Refining a minibinder against the EthD protein

The surface that this binder covered in the models had two parts: a helical stretch of the target, carrying both charged and nonpolar side chains, and the strands beside it. The target was the ethyl tert-butyl ether degradation protein EthD from Acetobacteraceae, and the binder was a helical miniprotein of 71 residues.

Target sequence: MLTRTAIYEGTIQDGREDEFFRRVRDELMPIWRDFPGLLSMRVQRRVSADTSARPIPMILEMDFANQAAIDALSSSPVRERAHAATLEVMKLFDGDFYHLVSEAL

Starting binder: GLEFDESKLRTPRDFQRFVFNFIKKYADNPSEESARFLRRVIDAAKKKHKNADFQAYLDDMYSYFYERKKR

Co-folded model of the target and the binder:
Amino acid sequence: MLTRTAIYEGTIQDGREDEFFRRVRDELMPIWRDFPGLLSMRVQRRVSADTSARPIPMILEMDFANQAAIDALSSSPVRERAHAATLEVMKLFDGDFYHLVSEAL
Amino acid sequence: GLEFDESKLRTPRDFQRFVFNFIKKYADNPSEESARFLRRVIDAAKKKHKNADFQAYLDDMYSYFYERKKR
């Protein structure tokens, strides 16, 4: 089992944090739940961070059976729809996102 | 005019950040110029970095921008 983690590094526009997370919950999470091969998902809002930490207000974790399941997302139409919806919500966000893939020890 | 400095865009993350923020800035009022510029940046990025996930990300970004330009 592999976990694909999206790190959302940046700053939510001042005064828009509740709106941002409402849009994540209402507009992004339903699309993400439809990803082919997805075994489970965790969307996490930062509660606190060390003073020296990078500004990461949100982390998305998605579990897949293997690398082939993750690679299959590259050709999936749902991925394109997810990126389009993400761009709309990310208008409230000064930053970007990036991924890493990990396995449990 | 729209310009990018290839010496400042080196890694896949540099390109992803640039392209993502460009689209956030210009996609509400796209133009032929901004679409051609974005295409040029993406072509340069895809030439430098062959990772399939990176390539697909850039294709999605261009598709998003192009669909809004058509409107």

Nothing here was measured: the structures were predicted, and each effect on binding was a computational judgment of the modelled interface.

At the start, the binder's first helix faced the target's strands. Its Arg13 and Arg17 paired with target Asp96, its Phe20 lay among target Leu87, Met90 and Phe97, and its Lys24 hydrogen-bonded to the target backbone. The third helix followed the helical stretch, from target Arg79 to Lys91. Each variant was built on the best design so far, the incumbent, and compared with it. All mutations were in the binder.

The first variant combined Y57F and R68A, and was predicted to bind about as well as the starting design. In the third helix, Tyr57 had rested against target Phe97, whereas phenylalanine, lacking the hydroxyl, only grazed target His83. Alanine gave up Arg68's salt bridge to target Glu88 but also removed a positive charge near target Lys91, so the effects may have cancelled. The starting design remained the incumbent.

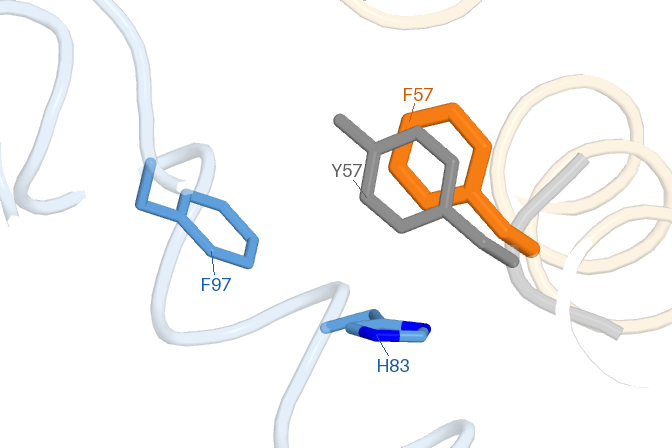
Y57F near target His83 and Phe97, with the old side chain in gray, the new one in orange and target residues in blue. The close-ups each come from a single predicted structure, whose polar contacts are dashed; a bond that most other predictions lack is treated as absent in the text.

F20I with D60N was predicted to bind worse. Binder Phe20 had spanned the target's helix and strand, while Asp60, in the third helix, had formed a salt bridge with target Arg79 and a hydrogen bond with His83. Isoleucine offers less surface than a ring, and asparagine has no charge. Either could have mattered, but the variant could not be placed reliably on the target, and it was dropped.

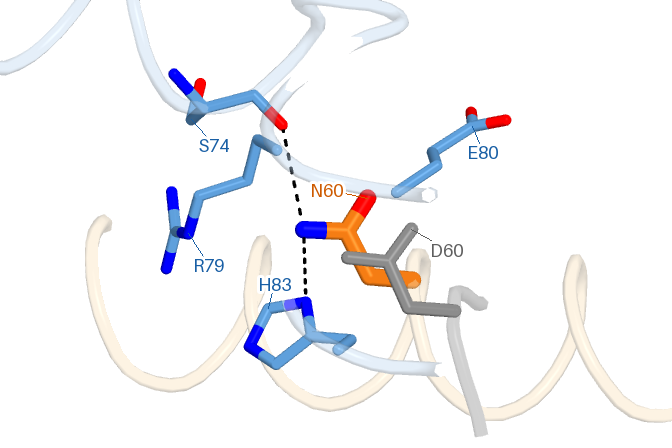
D60N with target Ser74, Arg79, Glu80 and His83.

Pairing D53E with Y57F improved predicted binding. Asp53, early in the third helix, had only brushed target Ser74; glutamate, one carbon longer, reached a salt bridge with target Arg4 on a strand. Phe57 settled against target His83, and binder Lys24 lost its side-chain contact with target Met90. The added reach was a plausible source of the gain, though D53E was never tried alone. Both mutations were carried forward.

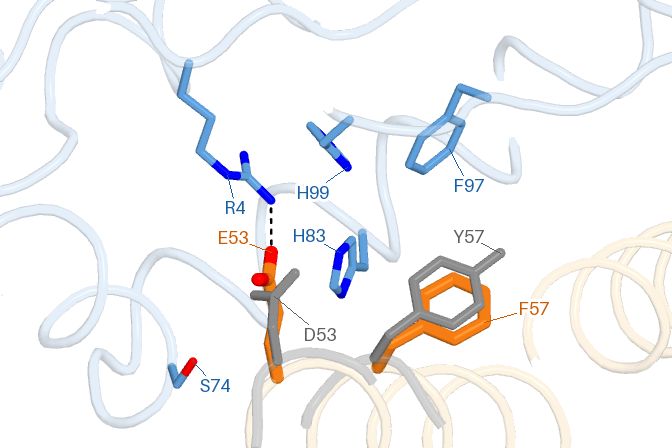
D53E and Y57F with target Arg4, Ser74, His83 and Phe97.

N29D and A52P together left predicted binding essentially unchanged. Neither the loop position 29 nor position 52 in the third helix made lasting contact with the target, before or after. Proline is often tolerated near the start of a helix, which may explain why it did no evident harm. The incumbent stayed.

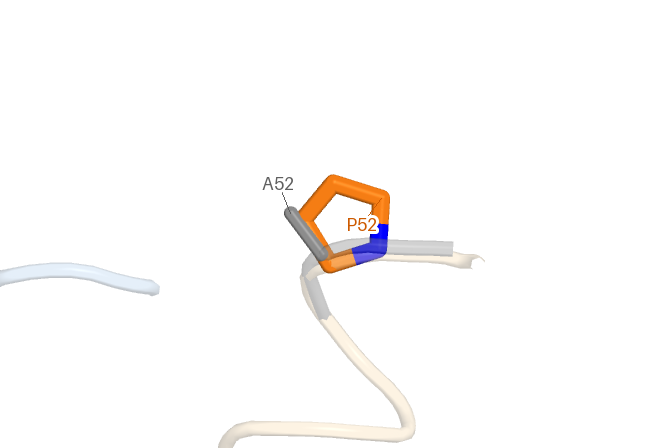
A52P, with no target residue near enough to be drawn.

The variant carrying N21H and A45G was predicted to bind better. Asn21, in the first helix, had not engaged the target, but the histidine ring lay against target Gly95, where the absence of a side chain leaves the backbone accessible. Position 45, in the second helix, stayed out of the interface, and binder Ala56 gained contact with target Ser74. The two mutations could not be credited separately, and both entered the incumbent.

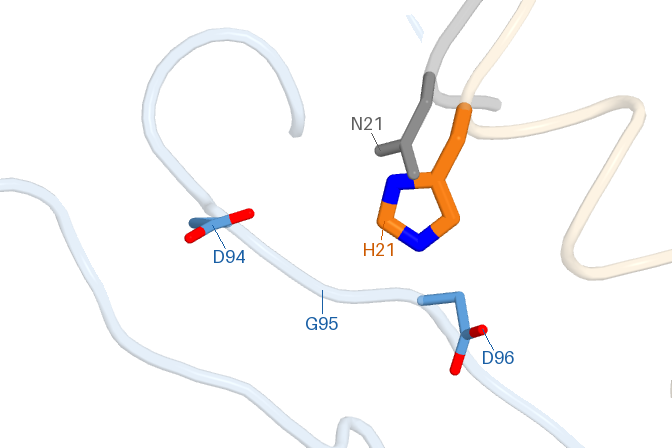
N21H beside target Asp94, Gly95 and Asp96.

With K24D and D60H, the binder was predicted to bind far worse. Lys24 had donated hydrogen bonds to the backbone of target Phe93 and Gly95, which a negatively charged aspartate cannot do. Histidine removed the charge with which Asp60 had paired with target Arg79. No dependable model of the complex emerged, so these explanations rested on the old contacts alone, and the pair was rejected.

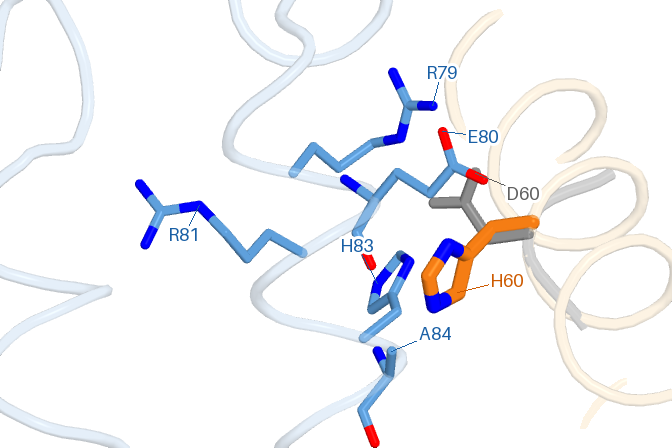
D60H, overlaid on the incumbent's pose, with target Arg79, Glu80, His83 and Ala84.

R13A plus F20T also came out far worse in predicted binding, and was discarded. Binder Arg13 had paired with target Asp96 and leaned on Tyr98, while Phe20 had covered target Leu87, Met90 and Phe97. Alanine and threonine are much smaller, so the first helix probably lost both electrostatic attraction and buried nonpolar surface. The variant's position on the target was uncertain.

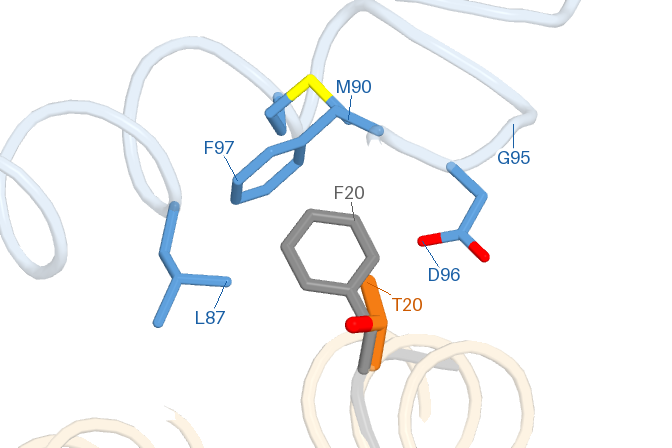
F20T with target Leu87, Met90, Asp96 and Phe97.

Next came E53F and A56R, which were predicted to bind worse. Phe53 touched target Arg4, Ile70 and Ser74, but could not keep the glutamate's salt bridge. Ala56 had fitted against target Ser74 and Arg79; arginine kept the Arg79 contact but set like charges side by side. Binder Ile23 also lost touch with target Leu87. The new aromatic contacts apparently did not repay these costs, and the incumbent held.

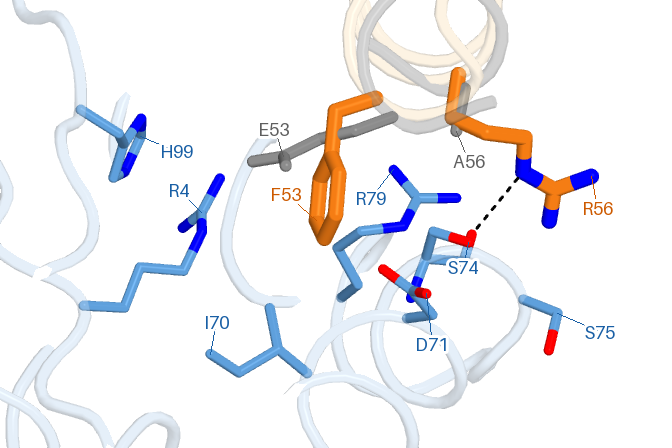
E53F and A56R with target Arg4, Ile70, Ser74 and Arg79.

E3S combined with I23V was predicted to bind far better. Position 3, in the N-terminal loop, stayed clear of the target, and Val23 in the first helix touched target Leu87 just as isoleucine had. The visible gain was next door, where binder Lys24 regained its contact with target Met90 and added a hydrogen bond to that residue's backbone. The smaller valine may have let the helix settle, but the contacts did not fully explain so large a gain. This variant became the incumbent.

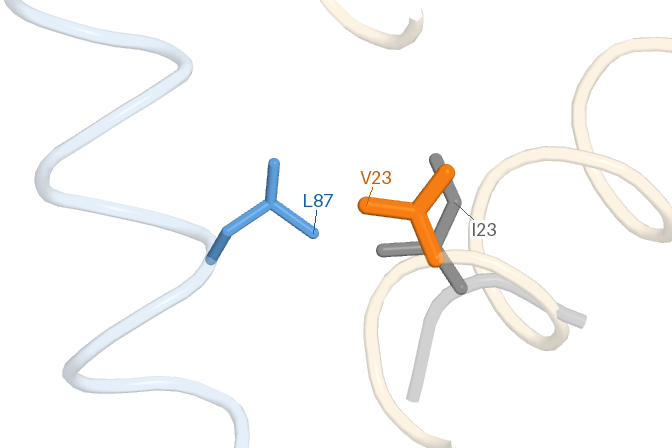
I23V against target Leu87.

Predicted binding was much worse after R13G and A56K. Glycine erased Arg13's contacts with target Asp96, Tyr98 and the backbone of Phe97. Along the same helix, binder Arg17 and Phe20 let go of target Asp96, and Lys24 lost its bond to target Gly95. Lys56 found a salt bridge with target Glu80, and binder His21 bonded to the Gly95 backbone, but these gains seemed too small to offset a loosened first helix. Neither mutation was kept.

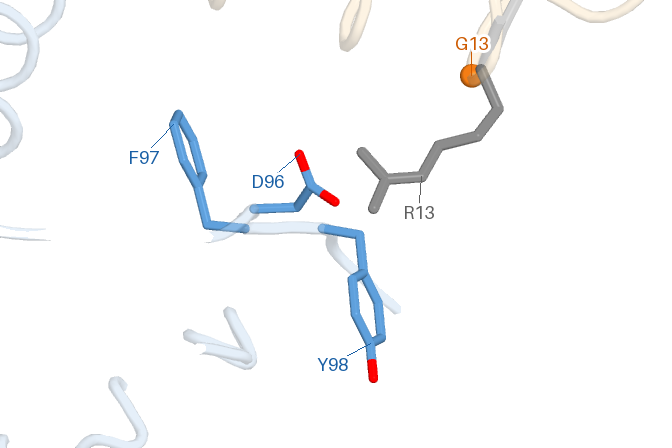
R13G with target Asp96, Phe97 and Tyr98.

F20Y and E53D, both chemically conservative, were predicted to bind far worse. Tyrosine added a hydroxyl to the ring that had sat among target Leu87, Met90 and Phe97, where a polar group might be hard to accommodate. Aspartate restored the shorter side chain that had earlier fallen short of target Arg4. With no trustworthy placement to inspect, the blame could not be divided, and the incumbent stood.

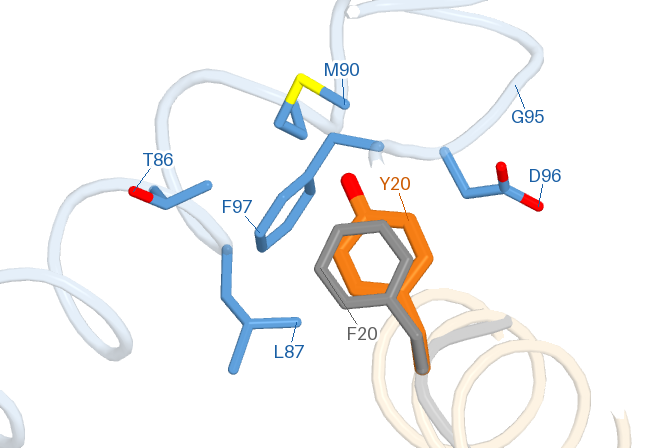
F20Y, overlaid on the incumbent's pose, with target Leu87, Met90, Gly95 and Phe97.

For K24S with Y64F, the prediction was again far worse binding. Serine only skimmed target Leu87 and Lys91, losing lysine's hydrogen bonds to the target backbone. In the third helix, Phe64 kept Tyr64's contacts with target Ala84 and Leu87 but lost the hydrogen bond to Glu88. Binder Phe20 shifted from target Asp96 toward Thr86, and binder Ser63 lost its bond to target Glu80. The loss of polar contacts on both helices probably counted against this variant, which was set aside.

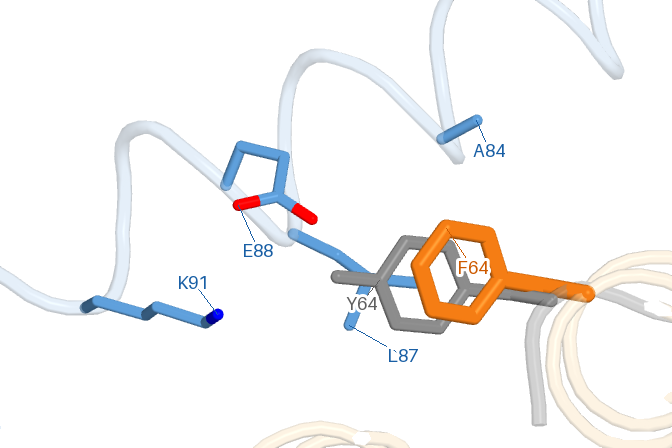
Y64F with target Ala84, Leu87, Glu88 and Lys91.

K24N and D60L were predicted to weaken binding greatly, and were not retained. Asparagine can donate hydrogen bonds, but it lacks the length and charge that lysine had brought to the backbone of target Met90, Phe93 and Gly95. Leucine could replace neither Asp60's salt bridge to target Arg79 nor its hydrogen bond to His83. The modelled arrangement was too doubtful to reveal new contacts.

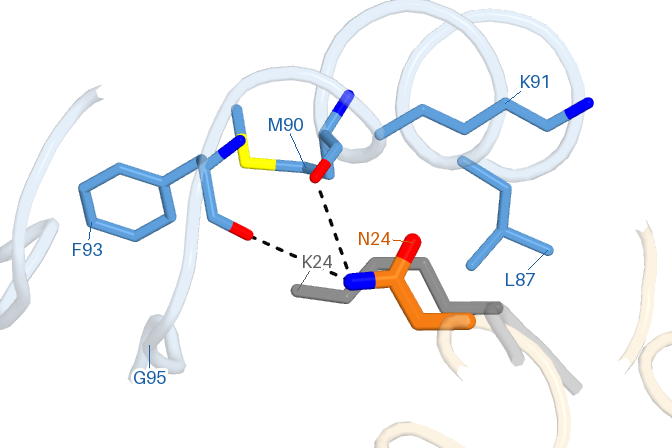
K24N with target Met90, Lys91, Phe93 and Gly95.

A variant with E53K and A56S was predicted to bind much worse. Lys53 touched target Ser74, but turned the attraction to target Arg4 into a meeting of like charges. Ser56 preserved alanine's contact with target Arg79 and added a hydrogen bond to the Ser74 backbone. The charge reversal therefore looked the likelier cause, although neither mutation was isolated. The incumbent was unchanged.

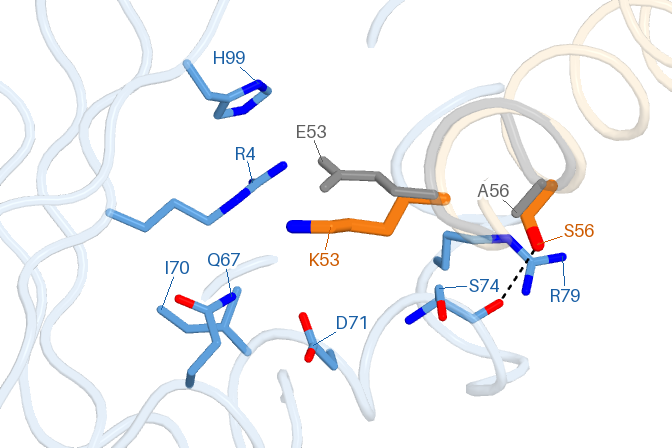
E53K and A56S with target Arg4, Ser74 and Arg79.

Combining F20Y with F57R gave far worse predicted binding and no reliable complex. Arginine replaced the binder ring that had rested on target His83, bringing a positive charge to a region that already held target Arg79. Tyr20 had now appeared in two poor variants with different partners, which strengthened the suspicion against its hydroxyl without proving it. This pair was dropped too.

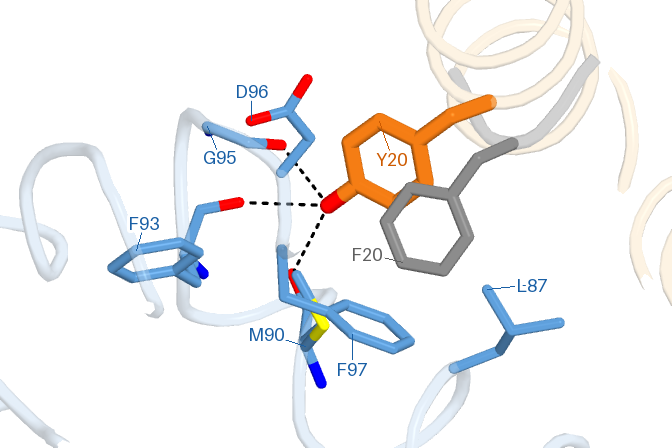
F20Y with target Leu87, Met90, Phe93 and Phe97.

The binder bearing E53Y and D60W was predicted to bind far worse than the incumbent, which stayed in place. Both acids had paired with target arginines, Glu53 with Arg4 and Asp60 with Arg79. Aromatic rings can stack against arginine, but these bulky, neutral replacements offered no opposing charge and may have crowded the interface. Where the variant sat remained unclear.

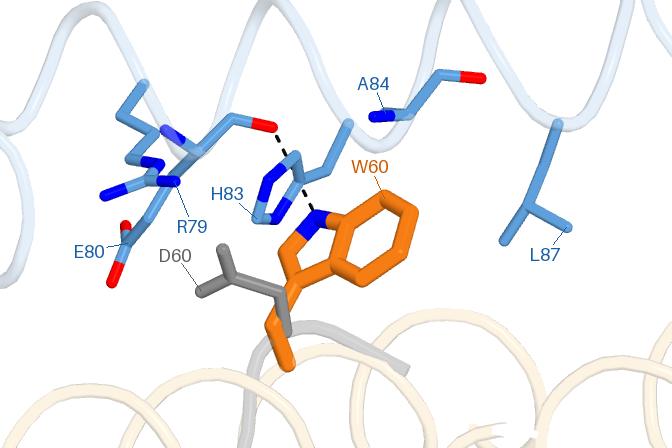
D60W with target Arg79, Glu80, His83 and Leu87.

K24R together with R68Y was predicted to bind far worse. Arg24 kept lysine's hydrogen bonds to the backbone of target Met90, Phe93 and Gly95, but lay against Leu87 instead of Met90. Tyr68 traded the salt bridge with target Glu88 for a hydrogen bond to Lys91, and the backbone of binder Glu53 gained one to target Ser74. The contacts did not readily explain so large a loss, especially as removing Arg68 had been tolerated in the first variant. The incumbent was retained.

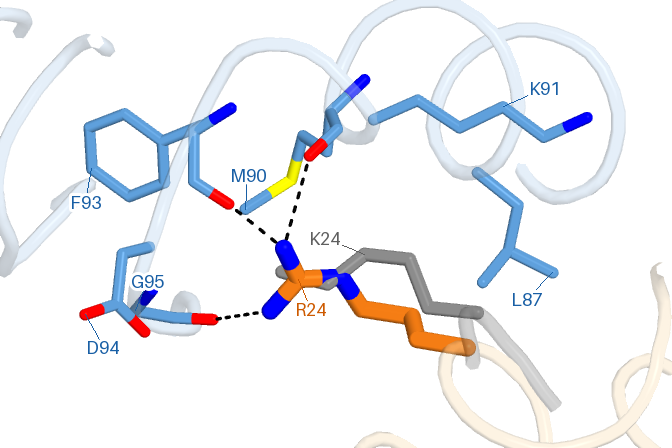
K24R with target Leu87, Met90, Phe93 and Gly95.

The best design overall was thus the incumbent established by E3S and I23V, which also carried N21H, A45G, D53E and Y57F. It was predicted to bind far better than the starting design, and its interface was modelled with confidence.

Final binder: GLSFDESKLRTPRDFQRFVFHFVKKYADNPSEESARFLRRVIDAGKKKHKNAEFQAFLDDMYSYFYERKKR

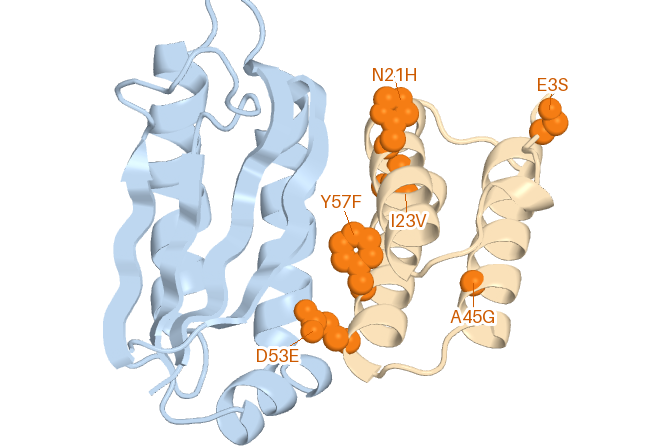
The final complex, with the target in pale blue, the binder in pale orange and side chains that differ from the start as orange spheres.

Since mutations came in pairs, the preferences at single positions were inferences. On the binder's first helix, the predictions favored phenylalanine at 20 against target Leu87, Met90 and Phe97, a compact valine at 23, and lysine at 24 reaching the target backbone. They also favored arginines at 13 and 17 beside target Asp96. On the third helix, they favored glutamate at 53 for target Arg4 and aspartate at 60 for target Arg79 and His83. Around these sat a small Ala56, nonpolar Phe57 and Met61, and Tyr64 with its hydroxyl bonded to target Glu88.

The predictions went against variants that shrank Phe20 or gave it a hydroxyl, shortened Arg13, replaced Lys24 even with arginine, removed either acid at 53 or 60, or put positive charge at 53, 56 or 57. What they favored on this target was a snug nonpolar center, bordered by charged side chains with the right sign and enough length to reach their partners.